Editing a helical minibinder against a bacterial metallohydrolase

The starting design is a 68-residue minibinder with three helices, all set against a stretch near the N-terminus of its target, a D-Ala-D-Ala carboxypeptidase family metallohydrolase from Paracoccaceae. Every structure and binding outcome described here comes from computation rather than measurement.

Target sequence: MSRDPIRATYDDWRDFPLHLWRWPNFSPAELACNGTGALRIDPESLDKLQALRDRMGAPLVINSAYRSPLHNRRVGGAPASQHLQAKAFDIRLDGHDPHELEAAAREVGFTSFGRYHGPRYPAPFLHVDDRDAPAQWGNPWPRGEDDPQPAAPPAPDAAPPAPPHEVHGASVGKVSNPLKRKRA

Starting design: MLTPLERSEAFRREMRRLLREGRAVPAGLWRRYFESAARIIEAEPISPEERQFRLQILRGQAERLARR

Predicted complex (target, then binder):
């Protein structure tokens, strides 16, 4: 267990010592576990998320941040999921060009990127995390009408892999919290 | 006489108790908690610019909670 109060795990996000909160565009409530309301903060990763928010100039809607071990198991997340360490964020694409969002996330120092879009993901999102060994997954983002046309769109040979560490949305029980934006 | 940190911790303990009982945290308890947090920041040996920034963040969190 960390002796640093910022890094501690709180059974309920309301118990986070707010005098230590330094991220103006995010709240403990929205970053807490969707299923249990527990909270863990990795301050280096959250610093990067704040920097990303600053670069984009518009709000980031966070579908999922910290996941408690109980919630991670319930949603079928991987045992090594970066959400368990509070190093991962699932960011809705609403209001953002996904190419711009991913490029900015790389520039602020996130190391891994999962692209979730297509028929399986009617509310598409970008997964970013701060793991030591960089990784990327998911099908490329669609090119815009103003971009050079690709030679041919690839037919998907397989559906994008299920995220090894999460199942989103409708199948998850959750603690009632309006700021968790289960409806965003 | 409790220090600002000790007072803030006491308010958090009371909030935890209410939450375990399935009860809402009263607005007055939230207000006193935010006031205790502000006193902690005011007492820290940090630059006036950093102090103002952190107090602004705390005020923003209080405003977010009040809109709920």
């Amino acid at each position: 267990m960390s002796r640093d109060p910022i890094r501690a795990t709180y059974d309920d996000w309301r118990d986070f010592p707010l005098h230590l909160w330094r991220w103006p565009n995010f709240s403990p409530a929205e970053l807490a576990c969707n299923g249990t309301g527990a909270l863990r903060i990795d301050p280096e990763s959250l610093d990067k998320l704040q920097a990303l928010r600053d670069r984009m100039g518009a709000p980031l809607v966070i579908n999922s941040a910290y996941r408690s071990p109980l919630h991670n198991r319930r949603v079928g997340g991987a045992p090594a999921s970066q959400h368990l360490q509070a190093k991962a964020f699932d960011i809705r694409l609403d209001g953002h060009d996904p190419h711009e969002l991913e490029a900015a996330a790389r520039e602020v120092g996130f190391t891994s990127f999962g692209r979730y879009h297509g028929p399986r993901y009617p509310a598409p999102f970008l997964h970013v995390d701060d793991r030591d060994a960089p990784a990327q997954w998911g099908n490329p983002w669609p090119r815009g009408e103003d971009d050079p046309q690709p030679a041919a769109p690839p037919a998907p040979d397989a559906a994008p892999p299920a995220p090894p560490h999460e199942v989103h949305g409708a199948s998850v029980g959750k603690v009632s919290n309006p700021l968790k934006r289960k409806r965003a | 006489m409790l220090t600002p940190l000790e007072r803030s911790e006491a308010f958090r303990r009371e909030m935890r108790r209410l939450l375990r009982e399935g009860r809402a945290v009263p607005a007055g308890l939230w207000r006193r908690y935010f006031e205790s947090a502000a006193r902690i920041i005011e007492a820290e040996p940090i630059s006036p610019e950093e102090r103002q920034f952190r107090l602004q963040i705390l005020r923003g969190q209080a405003e977010r909670l009040a809109r709920r």

The binder's first helix faces target Arg14, Asp15 and Pro17. Its second covers target Leu18 and His19, and its third runs from those residues across Trp21, Arg22 and Pro24 to Ser27. Each new design is made from the best so far, called the working design, and compared with it. Edited residues always belong to the binder.

The first design has phenylalanine in place of Tyr33 and methionine in place of Ile57. The tyrosine rests on target Leu18 and hydrogen-bonds to the backbone of Phe16 and Leu18, while the isoleucine meets target Trp21, Arg22 and Pro24. The predicted effect is strongly negative, and no reliable binding arrangement emerges. Either the missing hydroxyl or the longer, more flexible methionine could be responsible.

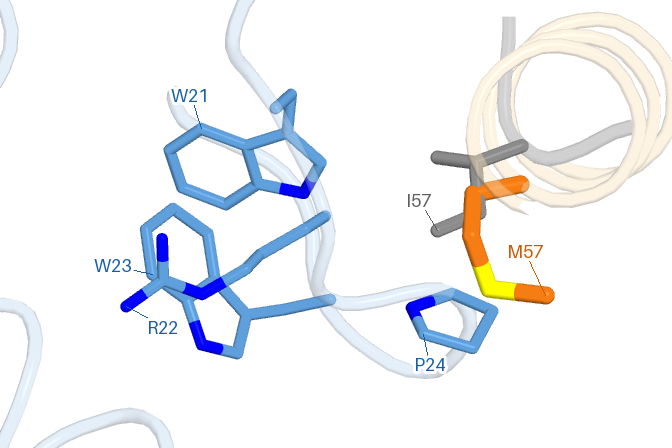
Methionine in place of Ile57 near target Trp21 to Pro24, with the old side chain gray, the new one orange and target residues blue. Only one of the repeated predictions is pictured each time, with dashes for its possible hydrogen bonds; the text goes by what most predictions agree on, which may be fewer bonds.

The next edit puts lysine in place of Arg68, whose positive charge lies close to that of target Arg14. The design scores level with the working design and is set aside. Lysine makes no lasting contact with the target, suggesting that the like-charge encounter at this loose end costs little.

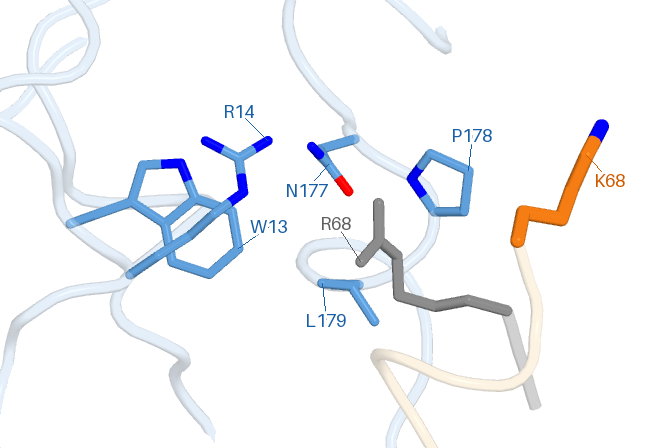
Lysine in place of Arg68, with target Trp13, Arg14 and Pro178.

Glutamate is tried in place of Arg16, which lies against target Asp15 and forms a salt bridge with it. This scores far below the working design, and the binder's position becomes uncertain. Reversing the charge probably turns an attraction into repulsion between two carboxylates.

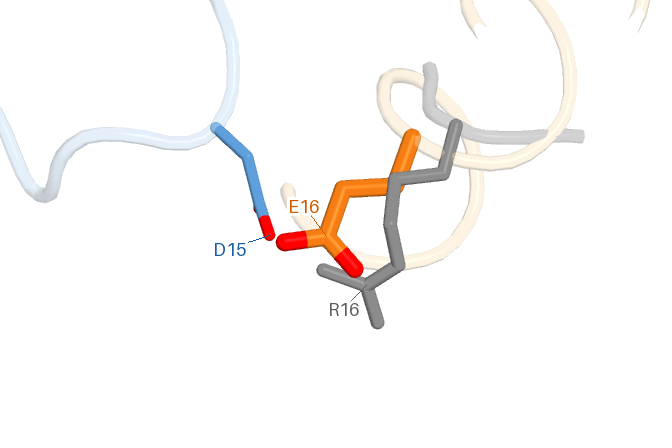
Glutamate in place of Arg16, overlaid on the earlier pose beside target Asp15.

Another design combines valine in place of Leu5, which only grazes target His19, with lysine in place of Ile41, which sits against it. The predicted effect is sharply negative, with no dependable placement. A charge in the nonpolar cover over the histidine is a plausible cause, although the two edits cannot be separated.

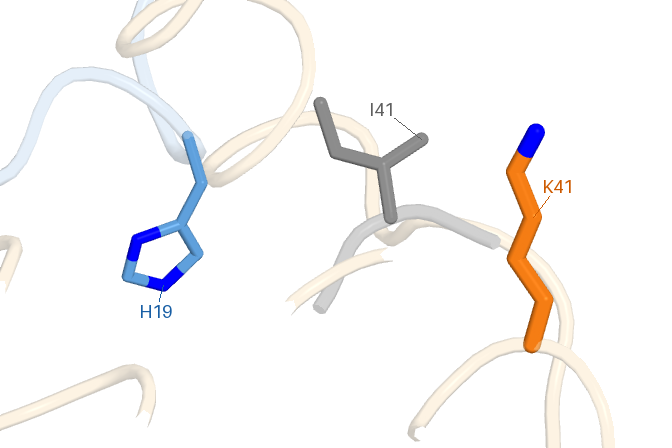
Lysine in place of Ile41, overlaid on the earlier pose beside target His19.

Histidine in place of Ile41, that same neighbour of target His19, comes next with phenylalanine in place of Gln61. The glutamine touches target Trp21 and Ser27 and hydrogen-bonds to the backbone of Phe26. Together they score far below the working design, leaving the complex poorly defined. One edit adds polarity to a nonpolar contact and the other removes a hydrogen-bonding amide, and either might suffice.

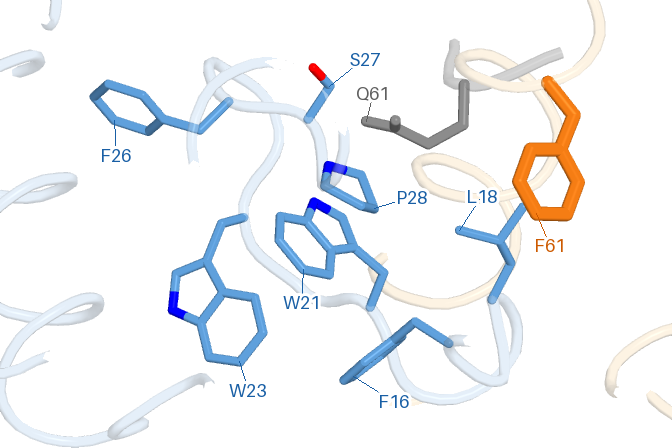
Phenylalanine in place of Gln61, overlaid on the earlier pose near target Trp21, Phe26 and Ser27.

Tryptophan then goes in place of Met15, a residue that just brushes target Arg14. The predicted effect is strongly negative, and the binder finds no convincing seat. So faint a contact does not explain this, though the bulky indole may disturb the binder's own packing.

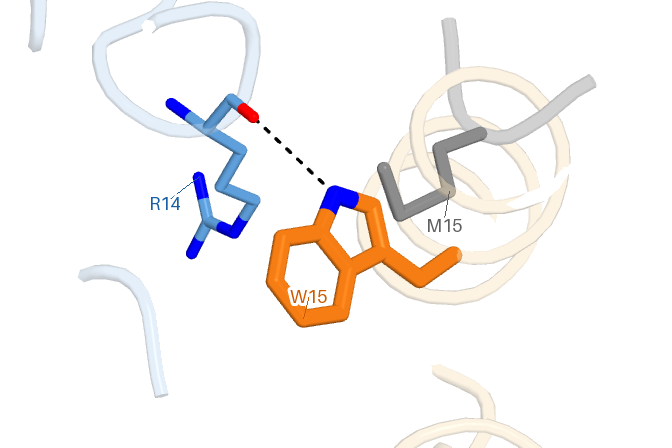
Tryptophan in place of Met15, with target Arg14.

The following design carries only arginine in place of Ile41, again changing the side chain against target His19. It scores far below the working design and cannot be placed with confidence. All three polar replacements here accompany large losses, and this isolated edit suggests that the site needs a compact hydrophobic residue.

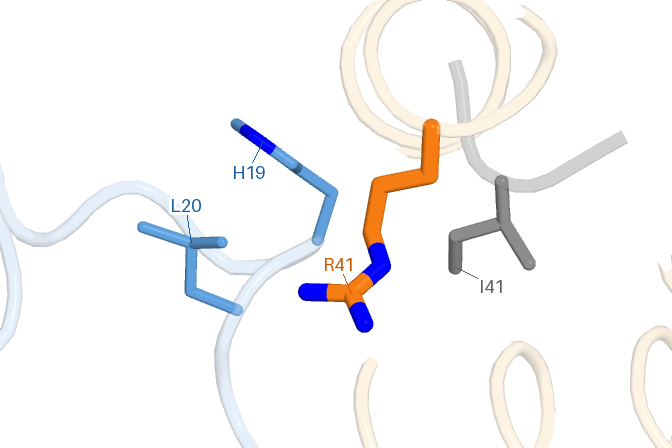
Arginine in place of Ile41, overlaid on the earlier pose near target His19 and Leu20.

Valine in place of Ile57 shortens the side chain lying on target Trp21, Arg22 and Pro24. The predicted effect is positive, and this becomes the working design. Valine keeps all three contacts with one carbon fewer, so it may simply fit a shallow surface with less crowding.

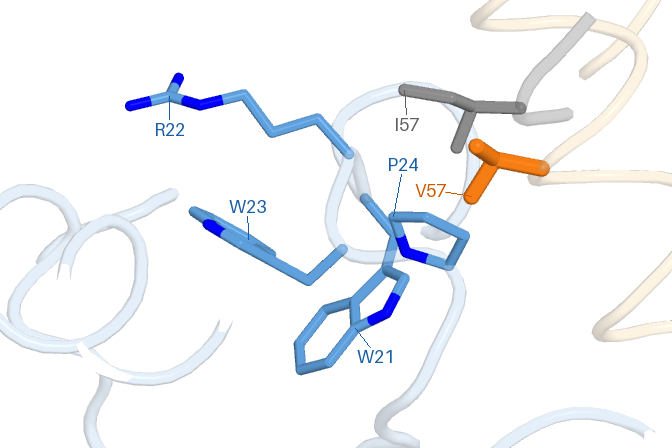
Valine in place of Ile57, with target Trp21 to Pro24.

Two adjacent edits follow: alanine in place of Ser36, which has no regular target contact, and serine in place of Ala37, which touches target His19. The pair scores above the working design, and both are carried forward. The binder shifts on the target, with Ser37 still against His19 and Ala36 still out of contact. Alanine may steady the helix, or serine may suit the edge of the imidazole, but neither can be credited alone.

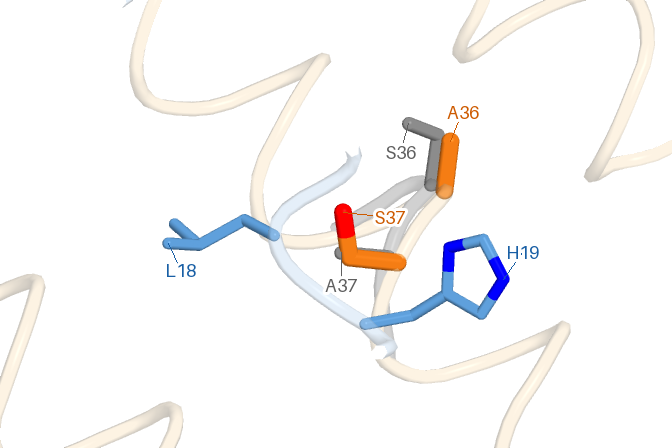
Alanine in place of Ser36 and serine in place of Ala37 near target Leu18 and His19, with the old binder overlaid on the new pose.

The next design has glutamate in place of Arg12 and tyrosine in place of Leu58. The arginine lies along target Asp15 and Pro17, hydrogen-bonding to the Asp15 backbone, and the leucine meets target Leu18. The predicted effect is heavily negative, and no clear binding mode remains. Glutamate could repel the aspartate and tyrosine could crowd the target's leucine; their shares are unknown.

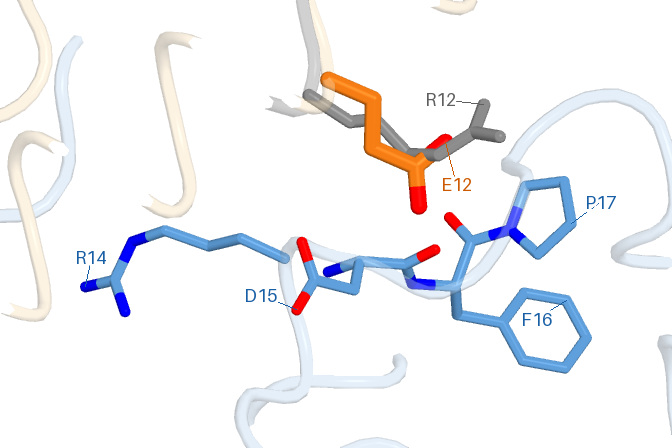
Glutamate in place of Arg12, overlaid on the earlier pose near target Arg14 to Pro17.

Methionine in place of Ile40 alters another side chain resting on target His19. The result scores far below the working design. Methionine still reaches the histidine, so the contacts do not account for the loss. Perhaps isoleucine's short, branched shape matters as much as its hydrophobicity.

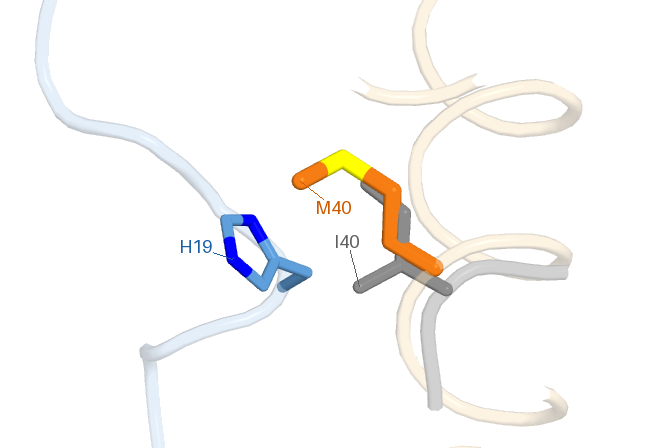
Methionine in place of Ile40, with target His19.

With arginine in place of Ile40, the same contact with target His19 is offered a charged residue. The predicted effect is strongly negative, and this time the binder's location is in doubt. Arginine and methionine are both long and flexible, which supports a preference for a compact side chain here.

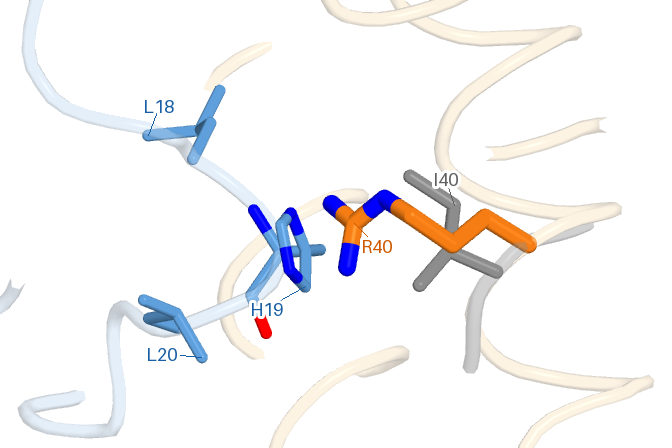
Arginine in place of Ile40, overlaid on the earlier pose near target Leu18 to Leu20.

Phenylalanine in place of Tyr33 now appears alone, at the residue that covers target Leu18 and bonds to the backbone of Phe16 and Leu18. It scores far below the working design, without a trustworthy model of the complex. Only the hydroxyl has gone, so its hydrogen bonds probably anchor the interface. This edit could also account for the first design's loss, leaving the effect of methionine at 57 unknown.

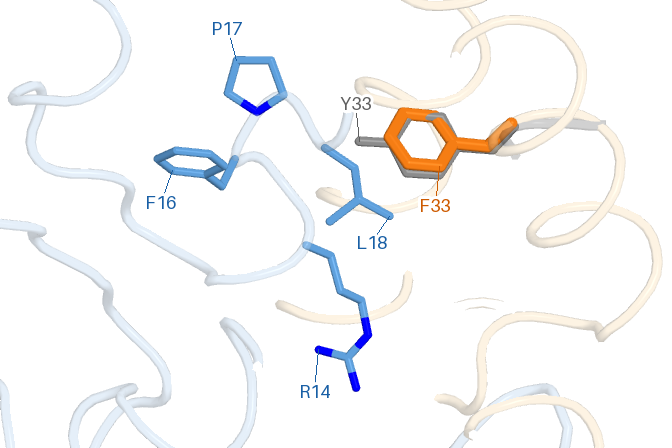
Phenylalanine in place of Tyr33, overlaid on the earlier pose near target Phe16 to Leu18.

Tyrosine is put in place of Leu19, which in the current arrangement only skims target Asp12 and Arg14. The predicted effect is neutral, and leucine stays. Tyrosine makes fuller contact with both residues, but binder Trp30 loses touch with Arg14, so the gain and loss may cancel.

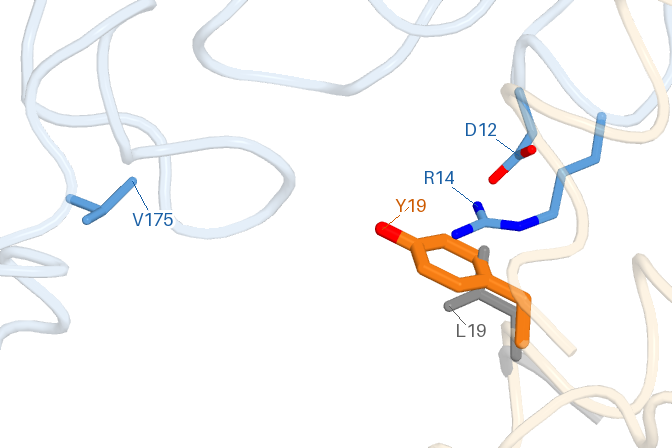
Tyrosine in place of Leu19, with target Asp12, Arg14 and Val175.

Isoleucine in place of Val57 restores the original residue against target Trp21, Arg22 and Pro24. This scores below the working design, so valine is retained. The contacts are the same and do not explain the difference, but the preference for the smaller residue holds after the binder's shift.

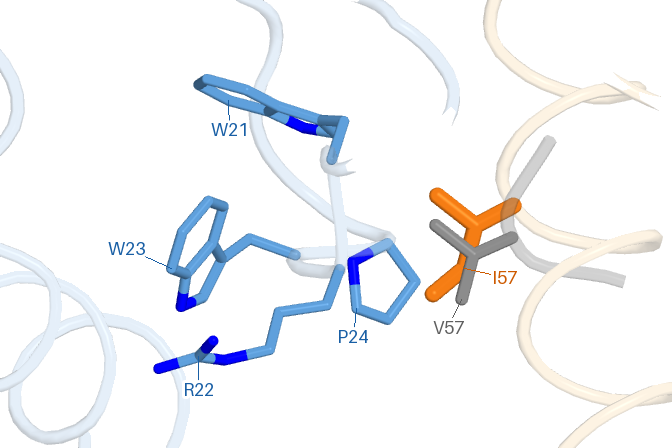
Isoleucine in place of Val57, with target Trp21 to Pro24.

Alanine in place of Leu19 trims the side chain at the fringe of target Asp12 and Arg14. The predicted effect is positive, and the edit joins the working design. Ala19 sits against Arg14, and binder Trp30 again loses that contact. Elsewhere, binder Arg16 reaches target Asp12, and binder Leu65 meets target Trp13 and Leu18. Since tyrosine is tolerated, bulk is not forbidden here, but a small residue may let other parts of the binder settle closer.

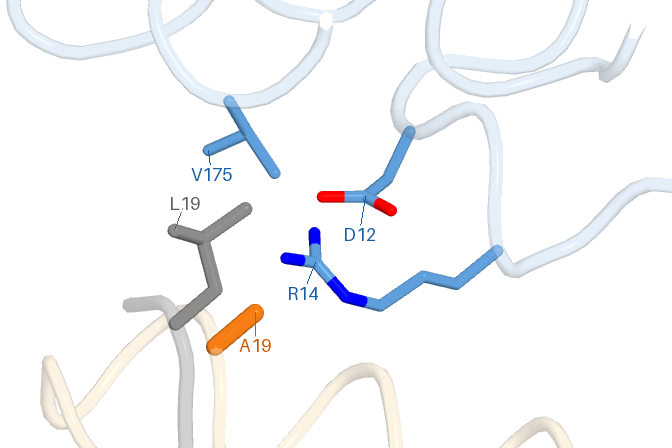
Alanine in place of Leu19, with target Asp12, Arg14 and Val175.

A further design pairs phenylalanine in place of Ser37, which touches target His19, with glutamine in place of Arg67, which glances off target Pro178. It scores far below the working design and yields no credible arrangement. A large ring where alanine and serine fit is the likelier cause, though the glutamine cannot be excluded.

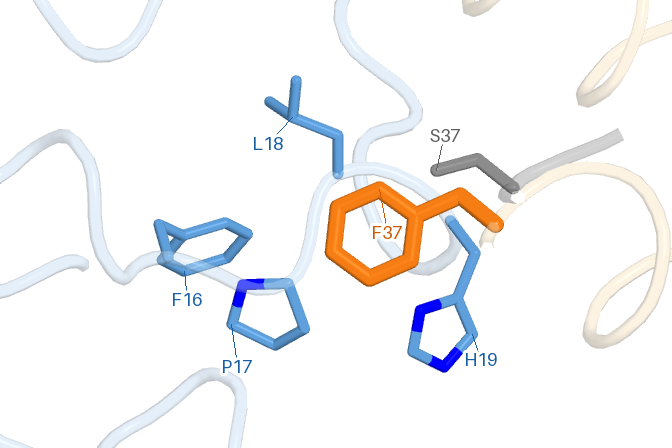
Phenylalanine in place of Ser37, overlaid on the earlier pose near target Phe16 to His19.

The best design overall therefore carries Ala19, Ala36, Ser37 and Val57. It scores far above the starting design, and its interface is predicted with confidence.

Final design: MLTPLERSEAFRREMRRLAREGRAVPAGLWRRYFEASARIIEAEPISPEERQFRLQVLRGQAERLARR

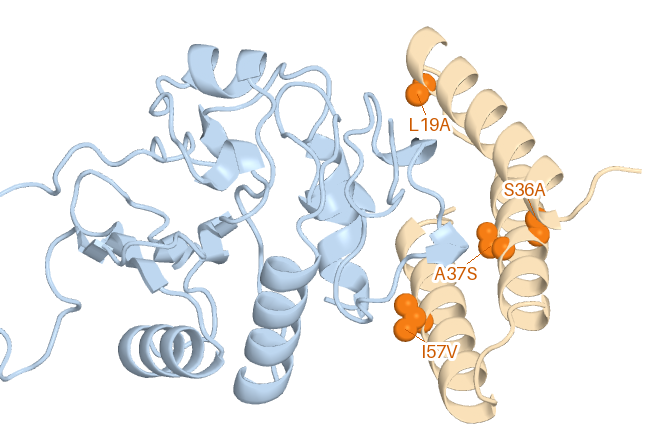
The final complex, with the target pale blue, the binder pale orange and side chains that differ from the start as orange spheres.

The predictions favor a binder that closely surrounds target Leu18 and His19. Tyrosine at binder position 33 supplies both a ring against Leu18 and a hydroxyl for the target's backbone. His19 is best served by isoleucines at 40 and 41 and, probably, a small residue at 37. Target Asp15 calls for positive charge, as at Arg16 and probably Arg12. Binder Leu58 against Leu18 and Gln61 at the Phe26 backbone also look worth keeping, though both were changed only alongside other edits.

Small side chains are favored at binder position 57, over target Trp21, Arg22 and Pro24, and at 19, beside Arg14. The edits the predictions argue against are removal of the Tyr33 hydroxyl, acidic residues facing Asp15, long or charged side chains around His19, and a bulky ring at position 15.